Designing a minibinder against a Leptospira DUF4180 protein

The target was a DUF4180 domain-containing protein from Leptospira.

Target sequence: MIFEELDSEKGPISFLKEDDYIIQDKDSFFDLIYSASSDTIAVHSSHFPEHFFDLKTGFAGEIFQKITNYQKRFIVLGDYSNIPSKSFKDLIYETNKNGKVIFVETLAEAIRLLK

Starting binder sequence: MPGVDKTLKELMDKAEKLEALIDPKFEPAMELVQRLKNRIDEFHAKYLKSEAEGSDDVNEKVFKQFVQMAKNALKDLTKLIIEAAQ

Predicted complex (target, then binder):
């Protein structure tokens, strides 16, 4: 699994550079976070399947619980400007405020929000 | 590939020793150790299948990457156990 290792003012970040990796379940998420060298992991939103973004599936909630349980920070870079789901918008607002799971367009903004 | 069975056994033994130190009610550490053990067993099965088929599916690069992933997980498991004891 290919990562770019970055330094930031908020600590080191492992940025996933393997374009075809899909986080399809809890096992692929486990493999991702423990293949990374850093406790802060960044991916593009394209690495998640569509059902991650449908909150009724419960998949996002399971991933968030794992991030908390394993004491990680997680960044999902993507275009969130036109989200049709109000519940997903509300979730992003709360998780970005918490600063442990961050959904933004750029890595620079994610670093600003990391806690 | 020499040493695969020995190395995977050593990783499993270490996971089992750490598991014995976990309060069964401490779900974060219990879930981590159970998932790691399952991933080791699955990798071992994949290795044996690759050897039986004569394929290069589990080569030295893939093996080294798995071992490092497992070591990273064991390090975090140790950290969780120590923090729970405080």
């Amino acid at each position: 699994m290919i990562f770019e290792e970055l330094d930031s003012e908020k600590g080191p970040i492992s940025f996933l550079k393997e374009d075809d990796y899909i986080i399809q379940d809890k096992d692929s998420f486990f493999d991702l976070i423990y293949s990374a060298s850093s406790d802060t992991i960044a991916v593009h939103s394209s690495h998640f399947p569509e059902h991650f973004f449908d909150l009724k599936t419960g998949f996002a909630g399971e991933i968030f619980q794992k991030i908390t349980n394993y004491q990680k920070r997680f960044i999902v870079l993507g275009d969130y400007s036109n989200i049709p789901s109000k519940s997903f918008k509300d979730l992003i607002y709360e998780t970005n405020k918490n600063g442990k799971v961050i959904f933004v367009e750029t890595l620079a903004e994610a670093i600003r929000l990391l806690k | 590939m020499p040493g695969v069975d020995k190395t995977l056994k050593e990783l499993m033994d270490k996971a089992e020793k750490l598991e014995a130190l976990i309060d069964p009610k401490f779900e974060p550490a219990m879930e981590l150790v159970q998932r790691l053990k399952n991933r080791i067993d699955e990798f071992h099965a994949k290795y044996l299948k690759s050897e039986a088929e004569g394929s290069d599916d589990v080569n030295e690069k893939v093996f080294k990457q798995f071992v490092q992933m497992a070591k990273n997980a064991l390090k975090d498991l140790t950290k969780l156990i120590i923090e729970a004891a405080q």

All structures and binding outcomes described here were predicted by computation, and none was measured in an experiment.

The first mutant had glutamine in place of Arg35 and tyrosines in place of Asp76 and Lys79, and it ranked lower than the starting binder, which remained the working design. Binder Arg35 and Asp76 had formed salt bridges with target Asp27 and Lys72, respectively. Their neutral replacements made new hydrogen bonds, which may not have compensated, although no single mutation could be blamed.

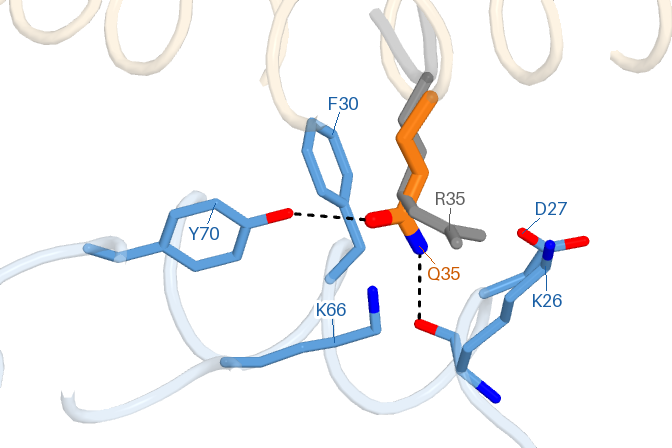
Glutamine (orange) in place of Arg35 (gray), with target residues including Lys26, Asp27, Phe30 and Tyr70 in blue. Throughout, dashed lines are the polar contacts of just the one model drawn; the text goes by what most predictions agree on, which may be fewer bonds.

Lysine in place of Arg39 left the ranking about the same and was not kept. Like arginine, it lay against target Phe30 and paired with target Asp31, and it also paired with nearby Asp27. Either long, positive side chain seemed adequate in this background.

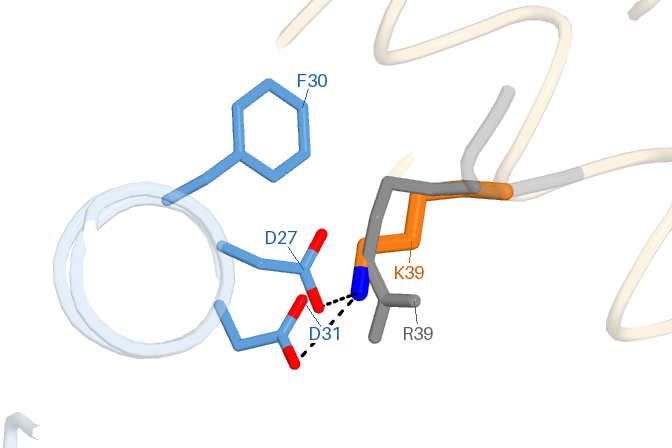
Lysine in place of Arg39, with target Asp27, Phe30 and Asp31.

With valines in place of Asn72 and Asp76, the binder was predicted to bind far worse. Both original residues, on its third helix, had hydrogen-bonded to target Tyr34, and the aspartate had paired with target Lys72. Valine side chains can do neither, a plausible explanation, though the mutant gave no reliable pose to inspect.

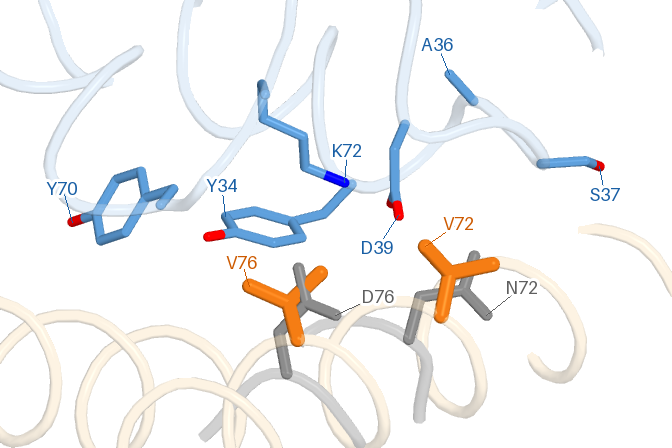
Valines in place of Asn72 and Asp76, with target residues including Tyr34, Asp39 and Lys72.

Methionine in place of Glu42 ranked far higher, and this mutant became the working design. The glutamate, on the second helix, had held a negative charge near target Asp27. Methionine only grazed that residue, so the gain probably came from relieving repulsion. Binder Leu36 and Ala73 also settled against target Phe30.

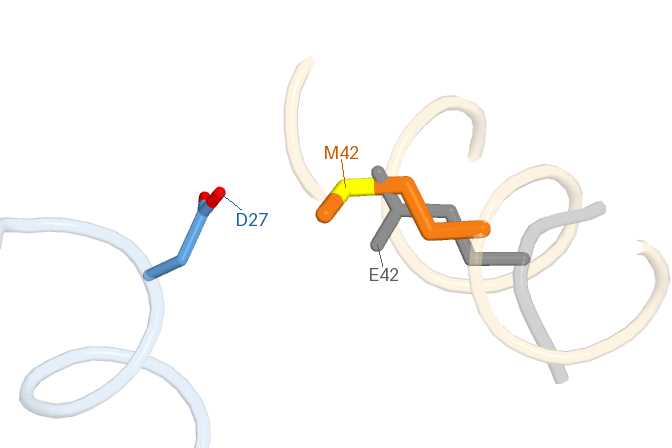
Methionine in place of Glu42, with target Asp27.

Isoleucine in place of Glu31 sent the ranking far lower, and no dependable complex emerged. On the second helix, this glutamate had made a salt bridge to target Lys66 and a hydrogen bond to target Tyr70. A hydrocarbon side chain offers neither, which likely explained the drop.

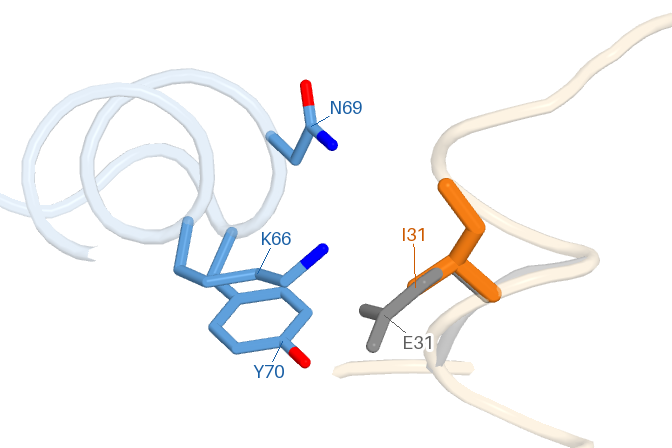
Isoleucine in place of Glu31, laid onto the earlier design's pose, with target Lys66, Asn69 and Tyr70.

A mutant with threonine in place of Pro28 and valine in place of Thr78 ranked lower. Binder position 28 still rested on target Asn69, while position 78 had no lasting contact before or after. Binder Glu31 and Leu80 lost their packing against target Tyr70 and Gln71, respectively, perhaps reflecting a looser fit.

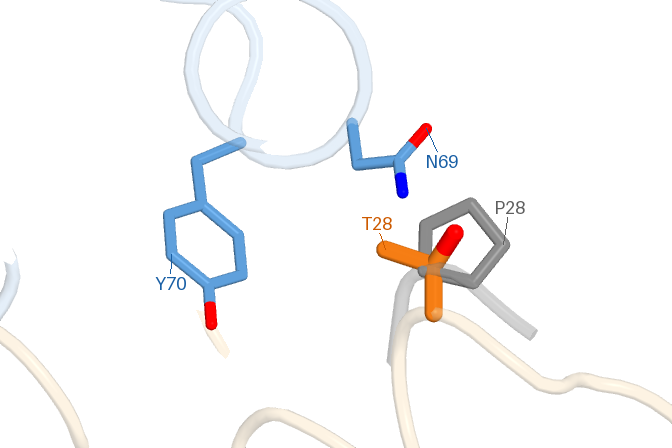
Threonine in place of Pro28, with target Asn69 and Tyr70.

Asparagine in place of Pro28, on its own, was also predicted to bind worse. It too kept the contact with target Asn69, but binder Leu32 slipped off target Phe30. Proline restricts the backbone, and that rigidity may have helped position the second helix.

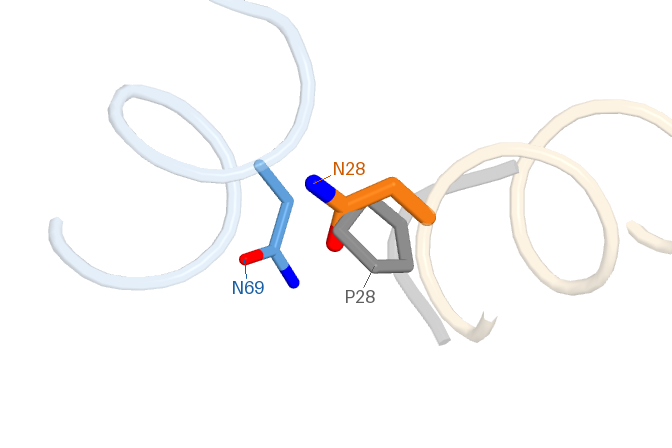
Asparagine in place of Pro28, with target Asn69.

Aspartate in place of Glu31, together with lysine in place of Arg39, ranked far lower. The salt bridges to target Lys66 and Asp31 survived, but binder Arg35, Leu36 and Met69 each lost some packing. Shorter side chains may have preserved the charge pairs at the expense of the surrounding fit.

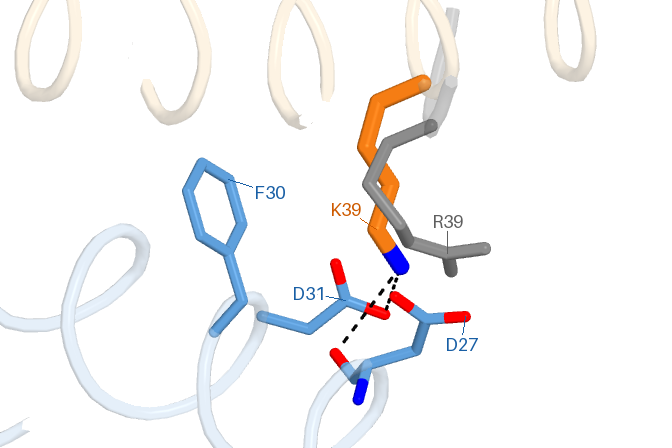
Lysine in place of Arg39 in the double mutant, with target Asp27, Phe30 and Asp31.

Lysine in place of Arg39, now alone in the working design carrying Met42, ranked lower. It paired with target Asp27 and Asp31, but binder Glu31 let go of target Tyr70, and binder Leu36 of target Phe30. A previously neutral mutation thus carried a cost in a new background. The milder drop suggested that binder Asp31 had contributed to the preceding result.

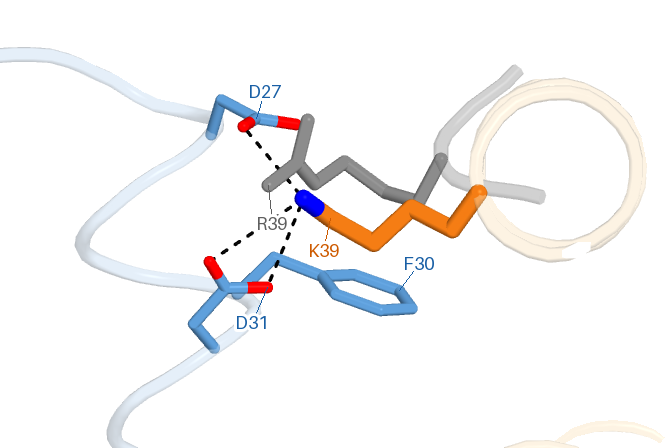
Lysine in place of Arg39 as a single mutation, with target Asp27, Phe30 and Asp31.

Tryptophans in place of Arg35 and Met69 gave far better predicted binding and a new working design. The arginine had paired with target Asp27 but sat near the positive target residues Lys26 and Lys66. Binder Trp35 removed that repulsion, spread across target Asp27, Phe30, Asp31 and Tyr34, and hydrogen-bonded to that Asp31. A broad ring with a hydrogen-bond donor plausibly suited this partly aromatic, partly acidic patch. Binder Trp69 kept methionine's contact with target Tyr34 and bonded to the backbone of target Ser35. This mutant alone could not apportion the credit.

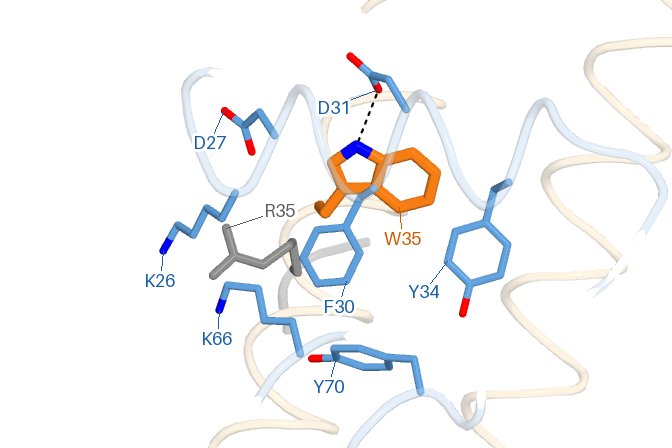
Tryptophan in place of Arg35, with target residues including Asp27, Phe30, Asp31 and Tyr34.

Phenylalanine in place of Pro28, with tyrosines in place of Trp35 and Trp69, ranked far lower. Binder Phe28 added contact with target Gln65, but binder Tyr35 no longer reached target Tyr34, and binder Tyr69 lacked the bond to target Ser35. The loss of proline may have mattered again, but the effects were entangled.

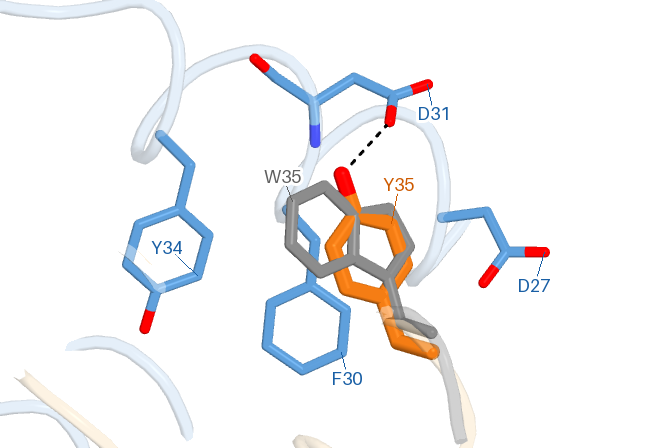
Tyrosine in place of Trp35, with target Asp27, Phe30, Asp31 and Tyr34.

The next mutant had glutamate in place of Asp5, threonine in place of Ser55 and methionine in place of Trp69; it ranked higher and became the working design. Binder positions 5, in the first helix, and 55, in a loop, made no persistent target contact. The restored methionine lay against target Asp31, Tyr34 and Ser35, and binder Asn72 regained its hold on target Tyr34, perhaps because a flexible neighbour left it room. The result pointed to binder Trp35 as the likely source of the earlier gain.

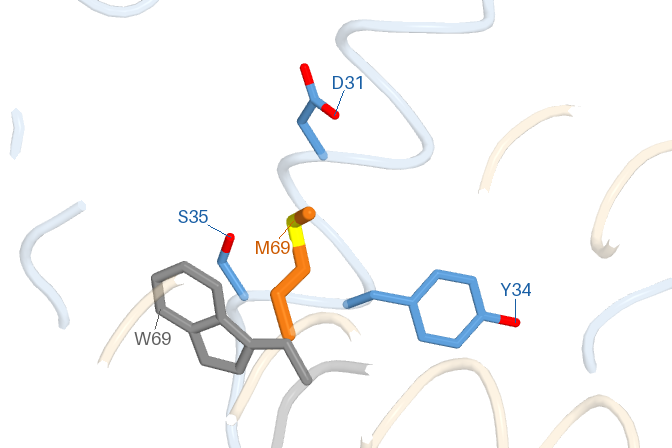
Methionine in place of Trp69, with target Asp31, Tyr34 and Ser35.

Leucine in place of Ile81 made little difference to the ranking and was not retained. Neither of these similar side chains engaged the target steadily from this third-helix position.

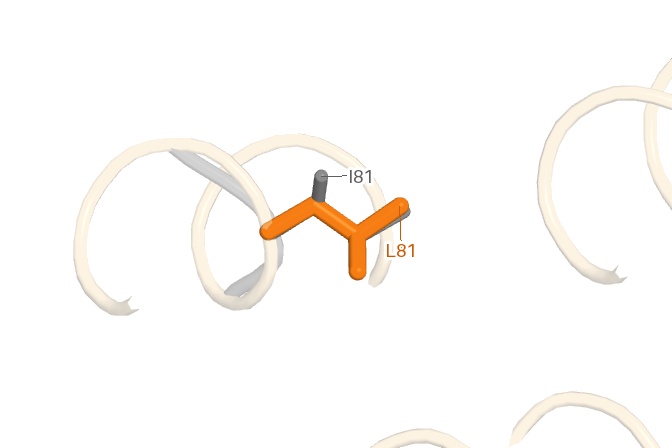
Leucine in place of Ile81, with no target residue close enough to draw.

Combining valine in place of Glu31, leucine in place of Trp35 and tryptophan in place of Gln68 made predicted binding far worse, with no trustworthy pose. Binder Glu31 had by then paired with target Lys26 and Lys66, and binder Trp35 had covered target Phe30 and Tyr34, whereas binder Gln68 had only brushed the latter. Losing the charge and the ring seemed the likelier cause, though neither was isolated.

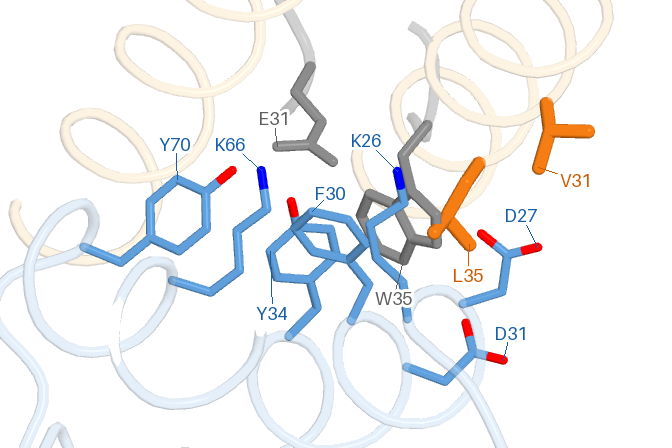
Leucine in place of Trp35 and valine in place of Glu31, with target residues including Lys26, Phe30, Tyr34 and Lys66.

With aspartate in place of Ala73 and asparagine in place of Lys79, the binder ranked far lower and adopted a different pose. The alanine had fitted against target Tyr34, whereas the aspartate bonded to target Tyr70, and the lysine's hydrogen bond to target Gln71 vanished. A charge in a snug nonpolar site may have forced the rearrangement.

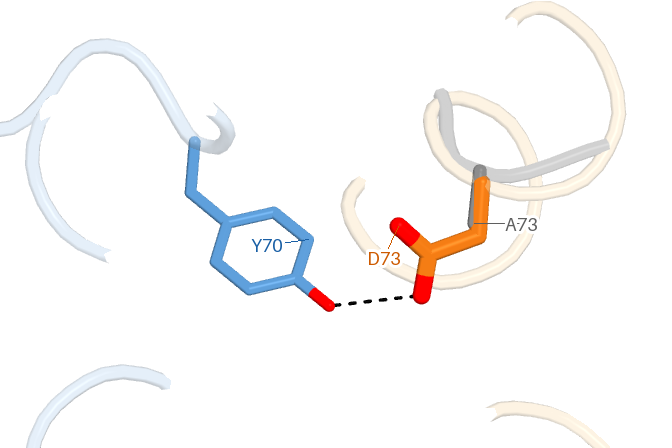
Aspartate in place of Ala73, with target Tyr70 and the old binder laid onto the new pose.

Aspartate in place of Glu27 ranked about level with the working design and was set aside. This second-helix position kept its charge and had no stable target contact in either form.

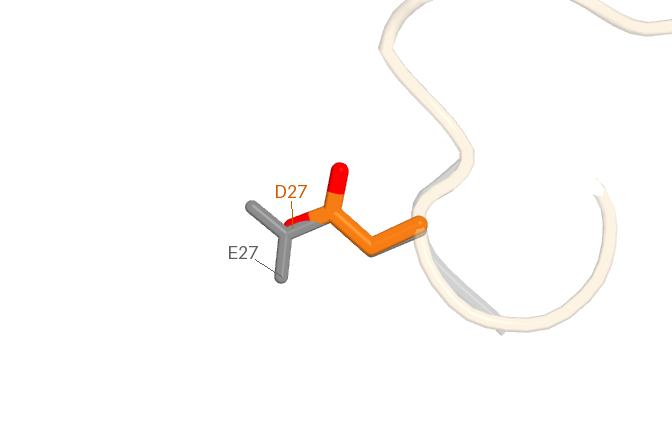
Aspartate in place of Glu27, with no target residue near enough to show.

Asparagine in place of Asp13, tyrosine in place of Trp35 and aspartate in place of Asn38 left predicted binding essentially unchanged, so the working design stood. Binder positions 13 and 38 lay outside the steady interface. The tyrosine missed target Tyr34 but still covered target Asp27 and Phe30 and hydrogen-bonded to target Asp31. Its apparent tolerance here suggested that binder Phe28, Tyr69 or both lay behind the drop in the earlier mutant containing them.

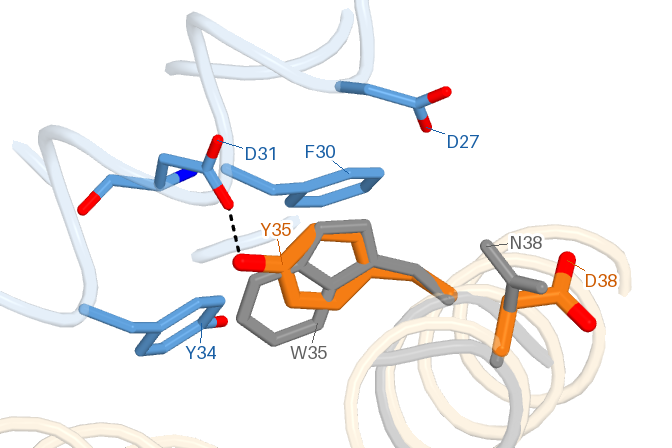
Tyrosine in place of Trp35 and aspartate in place of Asn38, with target Asp27, Phe30, Asp31 and Tyr34.

The best design overall carried glutamate in place of Asp5, tryptophan in place of Arg35, methionine in place of Glu42 and threonine in place of Ser55. It ranked far higher than the starting binder, with a confidently predicted interface.

Final binder sequence: MPGVEKTLKELMDKAEKLEALIDPKFEPAMELVQWLKNRIDMFHAKYLKSEAEGTDDVNEKVFKQFVQMAKNALKDLTKLIIEAAQ

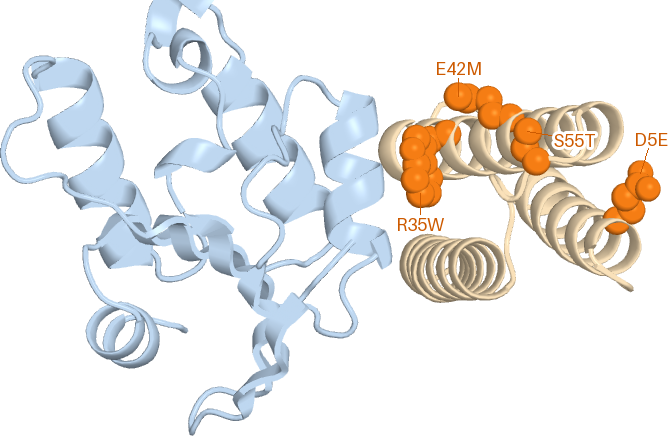
The final complex, with the target pale blue, the binder pale orange and the side chains that differ from the start as orange spheres.

On the binder's second helix, the predictions favored an aromatic hydrogen-bond donor at position 35, tryptophan or possibly tyrosine, over target Phe30 and Asp31. Around it they favored proline at 28, glutamate at 31 for target Lys26 and Lys66, arginine at 39 for target Asp31, and uncharged methionine at 42. Binder Leu32, never varied, lay against target Phe30, Tyr34 and Tyr70.

On the third helix, they favored keeping binder Met69, the small Ala73 and the polar Asn72 and Asp76 around target Tyr34, although that evidence came from combined mutations. Binder Lys79, Leu80 and Glu83 completed the interface at target Tyr70 and Gln71. The predictions argued against an acid at binder position 42, replacing the proline, trading polar anchors for hydrocarbon side chains, and probably a charge at binder position 73.